# Substitutions in a nanobody designed against a DUF3263 protein

The target was a DUF3263 domain-containing protein from Actinomycetes.

Target sequence: MAELTDRDRAVLELESRGWRTAGAKEQAIRQELGISATRYYQLLGALLDRPEALAHAPVLVNRLRRVRQSRRDARQ

Starting nanobody, numbered sequentially along the chain: QLQLVESGGGLVQAGGSMRLSCAASGTFFGYKVGWHRQAPGKQRELVAKIILGIIEYDDSVKGRFTISRDNTKNTVYLQMNSLKVEDTAVYYCAADNVFEGDLIYWGQGTQVTVSS

Predicted structure:
């Protein structure tokens, strides 16, 4: 079973904070992780499908999976 | 290119305290920063590391050492309390950007000597 990397944990840690706006979150992504919002969401999306991410942050990952599923359902 | 400069080392009696600083030439955005140490005749070992709010310690220093960072000063600290003779080593700061390549940047090290 693959372990979460330090990168993976950093992405989940930043995501776990209570963000009021997308703008504030994207500014923090740049200023704390040093990456683009596009790259951040690509990394996060890949993490949501991994069982080790669910084990690490179950409440967060389950919530994000539900949001992603709701968006997919709305597009049908 | 990131440059790291350690400071704060020296001689201290067992049971004492010492604070090490690692100042960077640029921001720590996306960097995992760690303190390592190497005693004479031993392999270099990780002591503590920090990335965002994620902190890890080697079992030998838990409860005695505290790593912290100040992003406004581009500086990472290692507070060392209840020092033991076994903590005697050269302490190195290392930084590794976990989103970019495999390059690890090292400082030149600072000597910590704990006398009984």
């Amino acid at each position: 079973m693959a372990e979460l990397t330090d990168r993976d944990r950093a992405v989940l840690e930043l995501e776990s904070r209570g963000w009021r706006t997308a703008g504030a979150k994207e500014q923090a992504i740049r200023q704390e992780l040093g990456i683009s919002a596009t790259r951040y969401y690509q990394l996060l999306g890949a993490l949501l499908d991994r069982p080790e991410a669910l084990a690490h942050a179950p409440v967060l990952v389950n919530r994000l999976r539900r949001v992603r599923q709701s968006r997919r359902d709305a597009r049908q | 290119q990131l440059q790291l400069v350690e400071s704060g080392g020296g001689l201290v009696q067992a049971g004492g305290s010492m604070r090490l600083s690692c100042a960077a030439s640029g921001t720590f955005f996306g960097y995992k920063v760690g303190w390592h140490r190497q005693a004479p005749g031993k392999q270099r070992e990780l002591v503590a590391k920090i990335i965002l709010g994620i902190i890890e310690y080697d079992d030998s220093v838990k409860g005695r050492f505290t790593i912290s960072r100040d992003n406004t000063k581009n500086t990472v600290y290692l507070q060392m309390n209840s020092l033991k003779v076994e903590d005697t080593a050269v302490y190195y700061c290392a930084a590794d950007n976990v989103f970019e390549g495999d390059l690890i940047y090292w400082g030149q090290g600072t000597q910590v000597t704990v006398s009984s």

All structures and effects on binding were computed with a model rather than measured.

## Design 1: Phe99→Arg

The starting nanobody served as the first template. Its Phe99, in CDR3, lay against target Arg7, Val11, Leu33, Ile35 and Leu43, and its backbone hydrogen-bonded to target Arg39. When it was replaced by arginine, predicted affinity fell sharply. The complex could not be modelled reliably, but a positive charge probably suited neither the hydrophobic pocket nor the arginines bordering it.

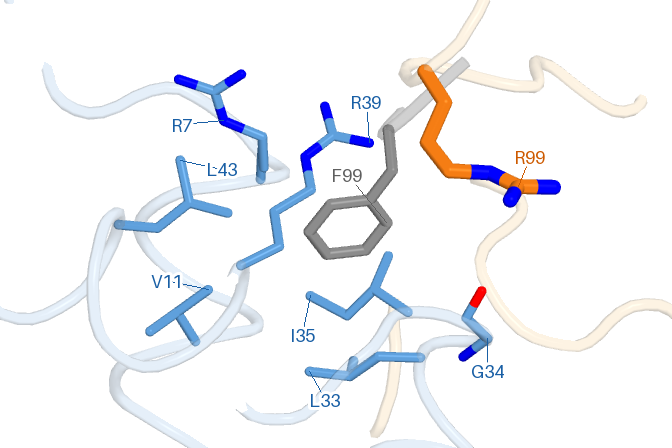
Phe99→Arg overlaid on the template's pose, with the old side chain gray, the new one orange, and target residues including Val11, Leu33, Ile35 and Leu43 blue. Dashes in these pictures mark polar contacts in a single prediction; the text counts only contacts that most of the models share.

## Design 2: Phe29→Tyr/Phe99→Ile

Isoleucine replaced the pocket-filling Phe99, and tyrosine replaced Phe29, a CDR1 residue resting on target Gln31. The pair was expected to reduce affinity greatly, and no dependable pose emerged. Isoleucine is hydrophobic but may have been too small for the pocket, although its effect could not be separated from that of the tyrosine.

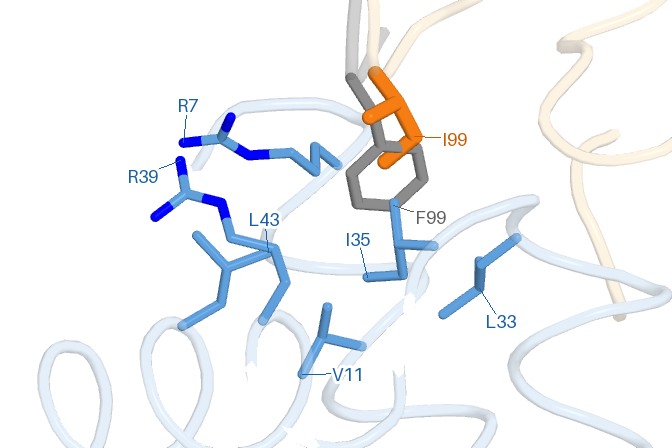
Phe99→Ile with target Arg7, Val11, Leu33, Ile35, Arg39 and Leu43.

## Design 3: Leu52→Glu/Ile54→Thr

In CDR2, Leu52 contacted target Ala10, Leu14 and Leu33, while Ile54 lay along target Arg9 and Glu13. Changing them to glutamate and threonine brought a steep fall in predicted affinity and left the binding mode uncertain. Burying a carboxylate in a nonpolar patch was a likely cost, and the smaller threonine may have given up further packing.

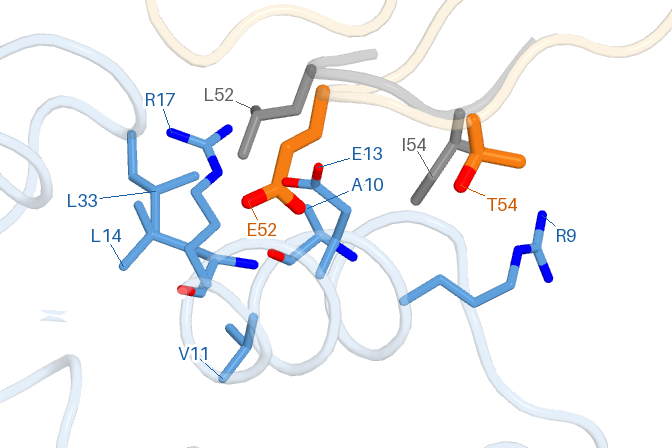
Leu52→Glu/Ile54→Thr overlaid on the template's pose, near target Arg9, Ala10, Glu13, Leu14 and Leu33.

## Design 4: Gly30→Ile/Leu52→Trp

Gly30 in CDR1 formed backbone-to-backbone hydrogen bonds with target Glu32 and Leu33. It became isoleucine, while Leu52, on the nonpolar patch, became tryptophan. Predicted affinity fell far below the template's, and the nanobody could not be placed with confidence. Both substitutions added bulk near target Leu33, so either could have crowded the interface.

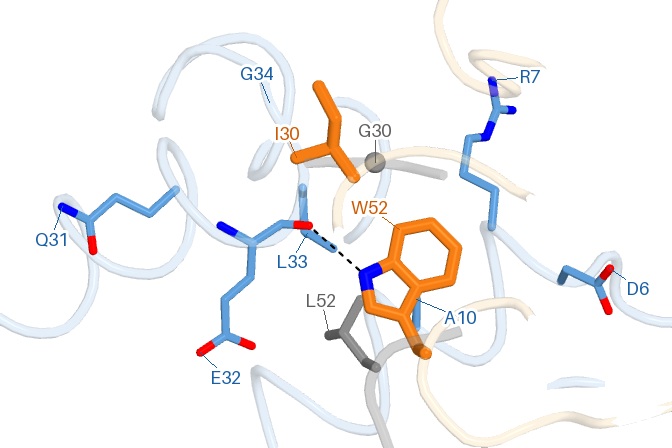
Gly30→Ile/Leu52→Trp with target residues including Ala10, Glu32 and Leu33.

## Design 5: Ile54→Tyr

Tyrosine alone replaced the nanobody's Ile54, which had packed against target Arg9 and Glu13. This was expected to reduce affinity. No trustworthy contacts could be assigned, but the long, rigid ring may have fitted against the target helix less well than a compact aliphatic group.

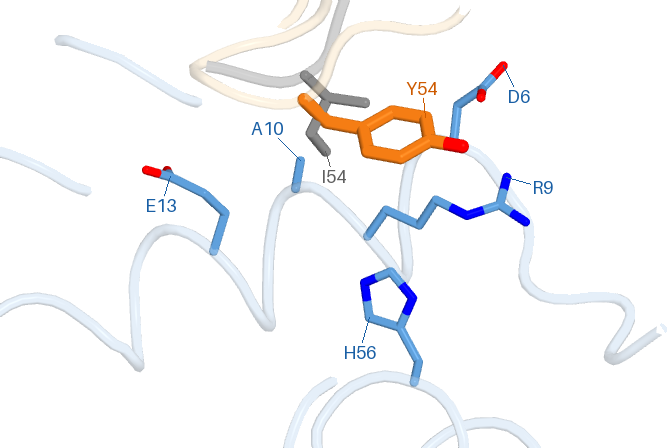
Ile54→Tyr with target Asp6, Arg9, Ala10, Glu13 and His56.

## Design 6: Ile51→Tyr/Phe99→Ser

Ile51 in CDR2, which touched target Ala10, became tyrosine, and Phe99 in the hydrophobic pocket became serine. Predicted affinity fell heavily, with no well-defined complex. Serine would presumably have left the pocket largely empty, though crowding by the tyrosine could also have contributed.

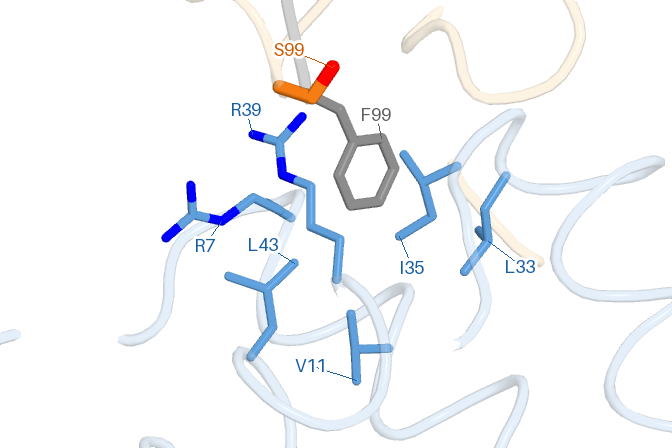
Phe99→Ser overlaid on the template's pose, among target residues including Val11, Leu33, Ile35 and Leu43.

## Design 7: Val98→Lys

Val98 in CDR3 rested against target Arg7. Substituting lysine was expected to reduce affinity severely. The resulting pose was unreliable, but a plausible reason was that a short nonpolar contact had been exchanged for a positive charge beside the arginine.

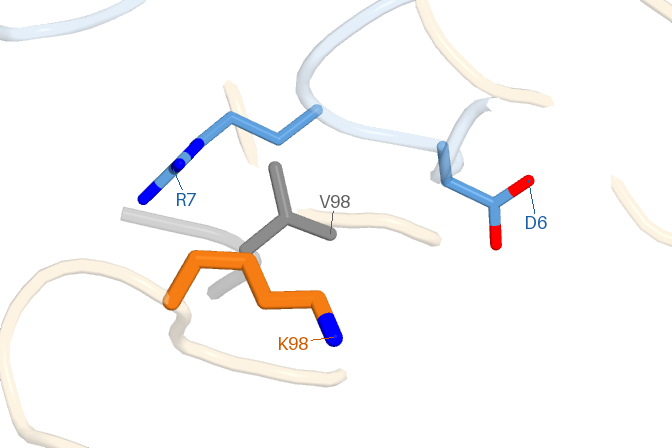
Val98→Lys overlaid on the template's pose, beside target Asp6 and Arg7.

## Design 8: Phe29→His/Val98→Gln

Histidine and glutamine replaced the nanobody's Phe29 and Val98, which contacted target Gln31 and Arg7, respectively. Predicted affinity fell sharply, and the geometry was unresolved. Together with design 7, this suggested a preference for a nonpolar residue at position 98, although histidine may have shared responsibility. The starting nanobody remained the template.

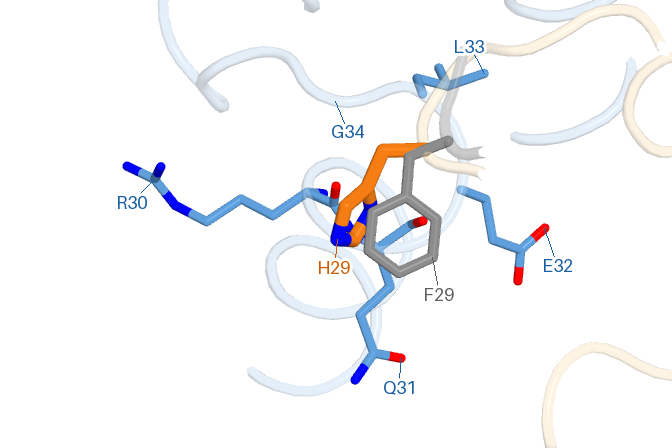
Phe29→His with the target segment from Arg30 to Gly34.

## Design 9: Gly53→Arg

Gly53 in CDR2 only grazed target Glu13. With arginine in its place, predicted affinity rose greatly, and this design became the template.

The new side chain packed against target Glu13 and Arg17, while elsewhere an unfavorable approach between nanobody Glu56 and target Asp6 disappeared. Covering previously unused surface probably outweighed the cost of placing a positive charge near Arg17.

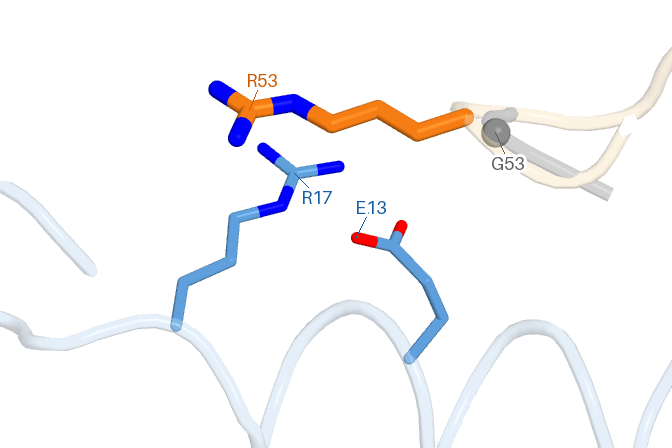
Gly53→Arg with target Glu13 and Arg17.

## Design 10: Gly30→Thr

Threonine replaced the nanobody's Gly30, the backbone partner of target Glu32 and Leu33. Predicted affinity fell. Thr30 packed against the same residues, but the backbone hydrogen bonds were gone, and a new contact between nanobody Phe99 and target Ala10 did not compensate. Glycine, lacking a side chain, probably let the two backbones approach closely enough to pair.

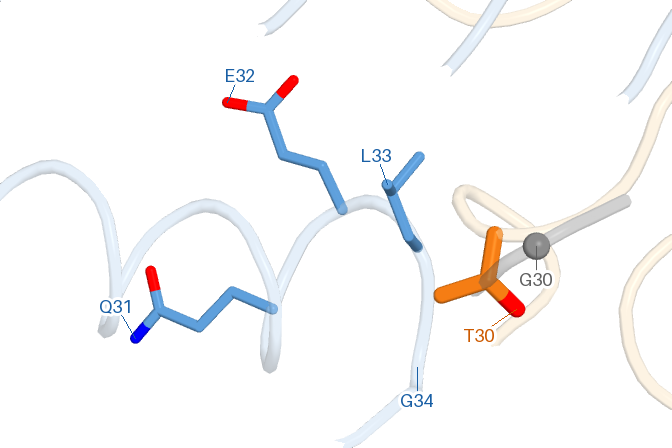
Gly30→Thr with target Gln31, Glu32, Leu33 and Gly34.

## Design 11: Asp96→Arg

Asp96 in CDR3 had no consistent contact with the target. Reversing its charge with arginine was expected to enhance affinity, and the substitution joined Arg53 in the template.

Arg96 formed a salt bridge with target Asp6, while nanobody Lys49 lost its own bridge to that residue. The exchange may have helped because arginine was better placed, or because a negative charge had been removed from the neighborhood of Asp6.

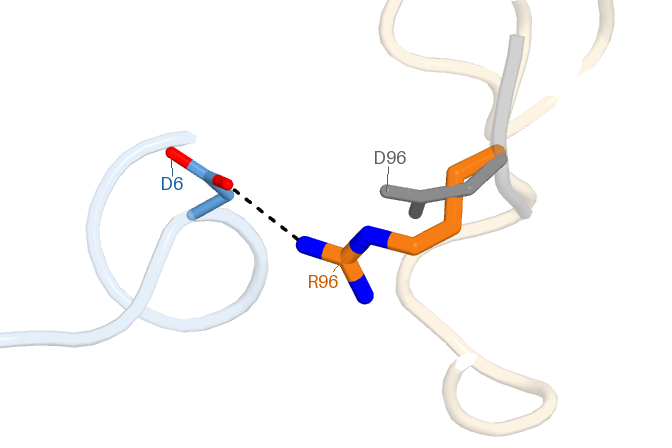
Asp96→Arg with target Asp6.

## Design 12: Phe29→Ala/Ile51→Leu

In the template, Phe29 now touched target Gln31 and Glu32, and Ile51 touched target Ala10. They were changed to alanine and leucine. Predicted affinity rose, and both were carried forward.

Ala29 contacted only target Glu32, which nanobody Leu52 no longer touched, while Leu51 reached target Asp6 as well as Ala10. Leucine's different branching may have improved the fit, or removing the ring may have eased the approach of CDR1. Neither substitution was tested alone.

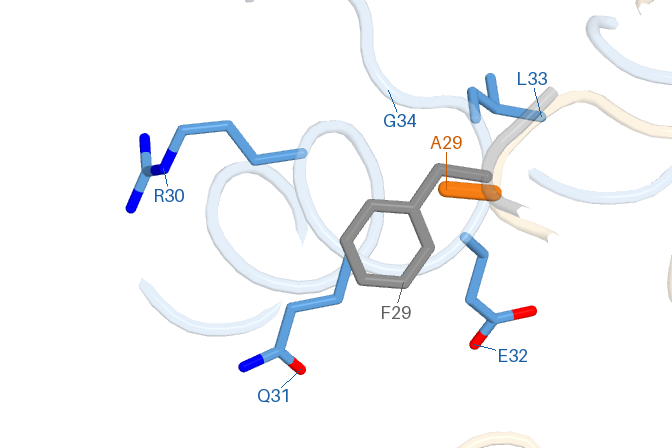
Phe29→Ala with the target segment from Arg30 to Gly34.

## Design 13: Arg53→Asn

The template's Arg53, lying against target Glu13 and Arg17, was replaced by asparagine. Predicted affinity was essentially unchanged, and arginine was retained.

Asn53 packed against and hydrogen-bonded to Glu13 but did not reach Arg17, and nanobody Glu56 lost its salt bridge to target Arg9. The hydrogen bond and the relief of charge repulsion may have balanced these losses. Position 53 evidently did not require a positive charge.

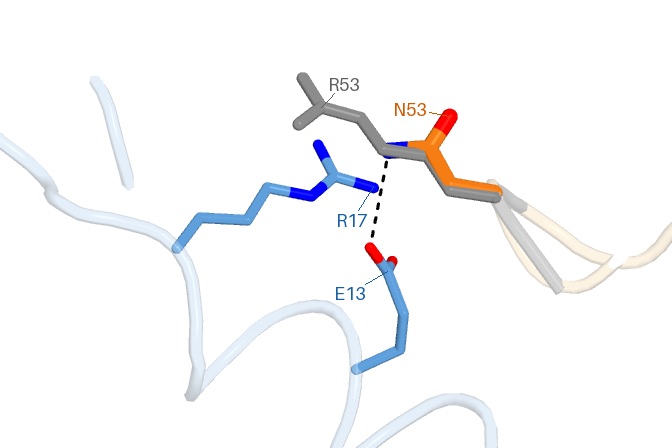
Arg53→Asn with target Glu13 and Arg17.

## Design 14: Gly30→Lys/Ile54→Asn

Lysine replaced the backbone-pairing Gly30, and asparagine replaced Ile54, the nanobody's contact with target Arg9 and Glu13. The combination was expected to reduce affinity greatly.

Lys30 touched target Gly34 but lacked the backbone hydrogen bonds, and Asn54 scarcely reached Glu13. Nanobody Leu52 traded target Leu14 for Glu13 and Glu32, while Ala29 and Glu56 lost their respective target partners, Glu32 and Arg9. Such widespread changes suggested that one or both substitutions had shifted the nanobody on its site.

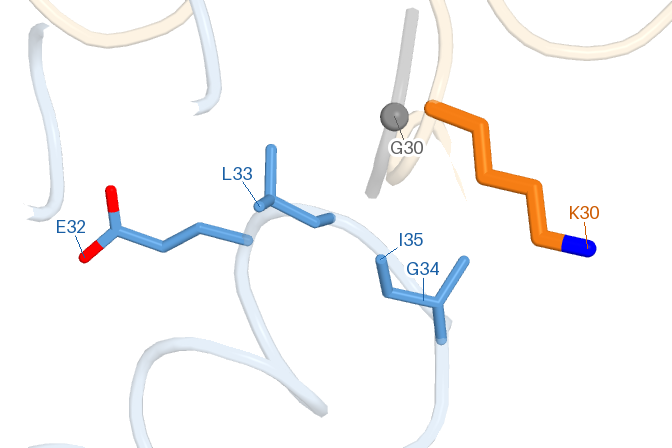
Gly30→Lys with target Glu32, Leu33, Gly34 and Ile35.

## Design 15: Ala29→Arg/Arg53→His

The template's Ala29, against target Glu32, became arginine, and its Arg53, against target Glu13 and Arg17, became histidine. Predicted affinity fell.

Arg29 hydrogen-bonded to the backbone of target Gln31 and packed against Gln31, Glu32 and Gly34. His53 kept the earlier packing and hydrogen-bonded to Glu13, which nanobody Leu52 now also touched. These contacts did not explain the fall. The bridge from nanobody Glu56 to target Arg9 was lost, but design 13 had lost it without a net penalty.

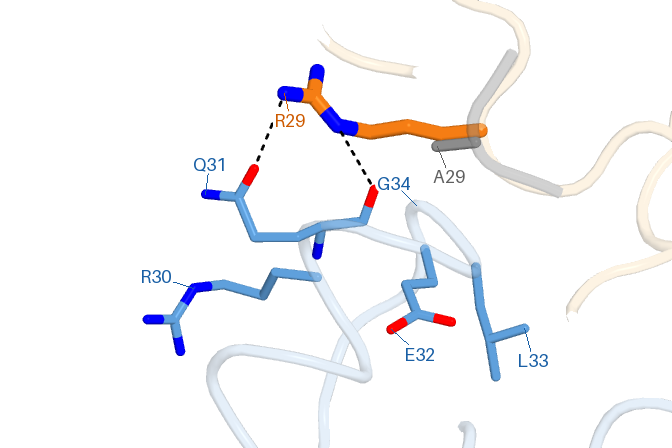
Ala29→Arg with the target segment from Arg30 to Gly34.

## Design 16: Lys32→Trp/Arg53→Ser

Lys32 in CDR1 packed against target Asp6 and formed a salt bridge with it. It became tryptophan, while Arg53, beside target Glu13 and Arg17, became serine. The pair was expected to reduce affinity.

Trp32 made only glancing contact with Asp6, although nanobody Lys49 regained its bridge there. Ser53 hydrogen-bonded to Glu13 without arginine's packing, and nanobody Leu52 also touched Glu13. Losing the Lys32 bridge was a likely cost, but the smaller residue at 53 may have mattered too.

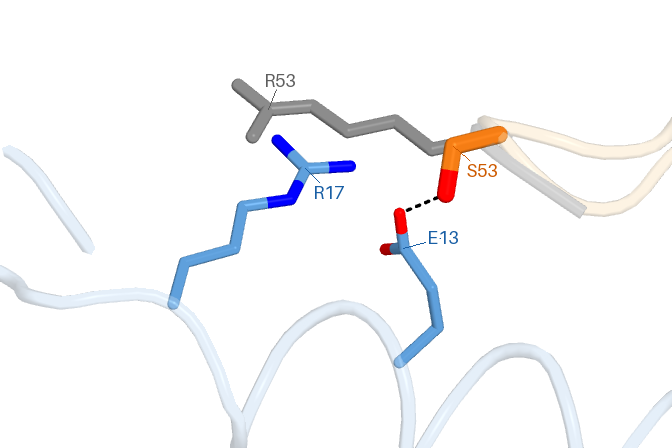
Arg53→Ser with target Glu13 and Arg17.

## Design 17: Ala29→Phe/Leu51→Arg

Phenylalanine was restored in place of the nanobody's Ala29, next to target Glu32, and arginine replaced Leu51, which contacted target Asp6 and Ala10. Predicted affinity fell steeply, and no reliable pose was obtained. Because earlier templates had accommodated Phe29, the likelier cause was a long, charged side chain forced against Ala10, though this was not tested separately.

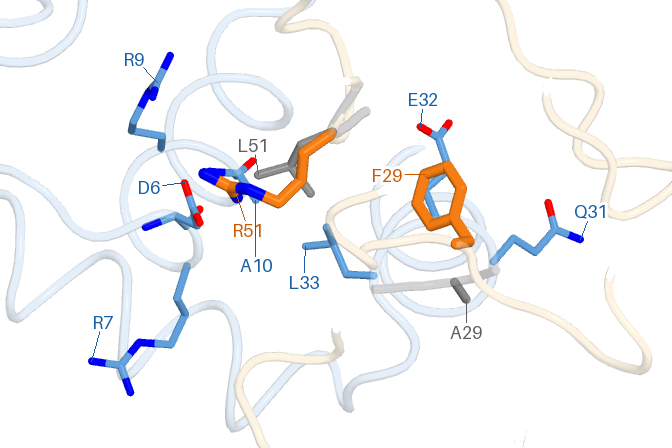
Ala29→Phe/Leu51→Arg overlaid on the template's pose, near target Asp6, Ala10, Gln31 and Glu32.

## The resulting nanobody: Phe29→Ala/Ile51→Leu/Gly53→Arg/Asp96→Arg

Design 12 was the best of the series, with a confidently modelled interface and a predicted affinity far above that of the starting nanobody.

Its sequence: QLQLVESGGGLVQAGGSMRLSCAASGTFAGYKVGWHRQAPGKQRELVAKILLRIIEYDDSVKGRFTISRDNTKNTVYLQMNSLKVEDTAVYYCAARNVFEGDLIYWGQGTQVTVSS

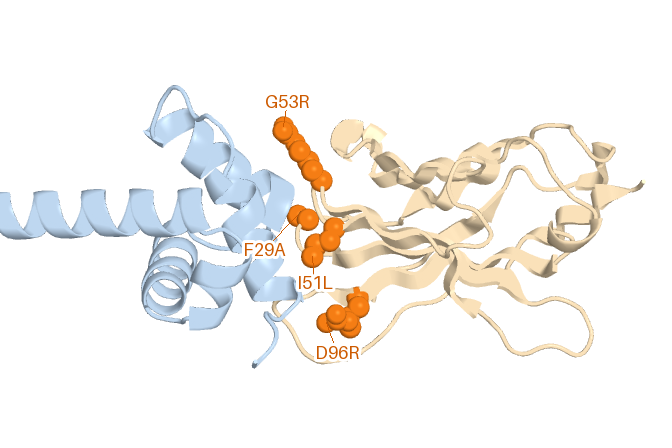
The whole final complex, with the target pale blue, the nanobody pale orange, and side chains that differ from the start as orange spheres.

## What the predictions favored

The predictions favored a hydrophobic center on the binder: an aromatic Phe99 against target Leu33, Ile35 and Leu43, and aliphatic Leu51 and Leu52 over the patch around target Ala10. Compact nonpolar residues, Ile54 and Val98, flanked this center. Glycine was preferred at binder position 30, where it paired with the target backbone, and alanine sufficed at 29.

Around these contacts, the favored binder offered positive Lys32 and Arg96 to target Asp6 and negative Glu56 to target Arg9, although position 56 was never varied. Position 53 benefited from a side chain that packed against target Glu13, with arginine and asparagine serving about equally.

The predictions argued against charged residues at binder positions 98 and 99, a side chain at 30 and tyrosine at 54. Paired substitutions gave less direct warnings against charges or large rings at 51 and 52, small polar residues at 54, smaller residues at 99 and removal of the charge at 32.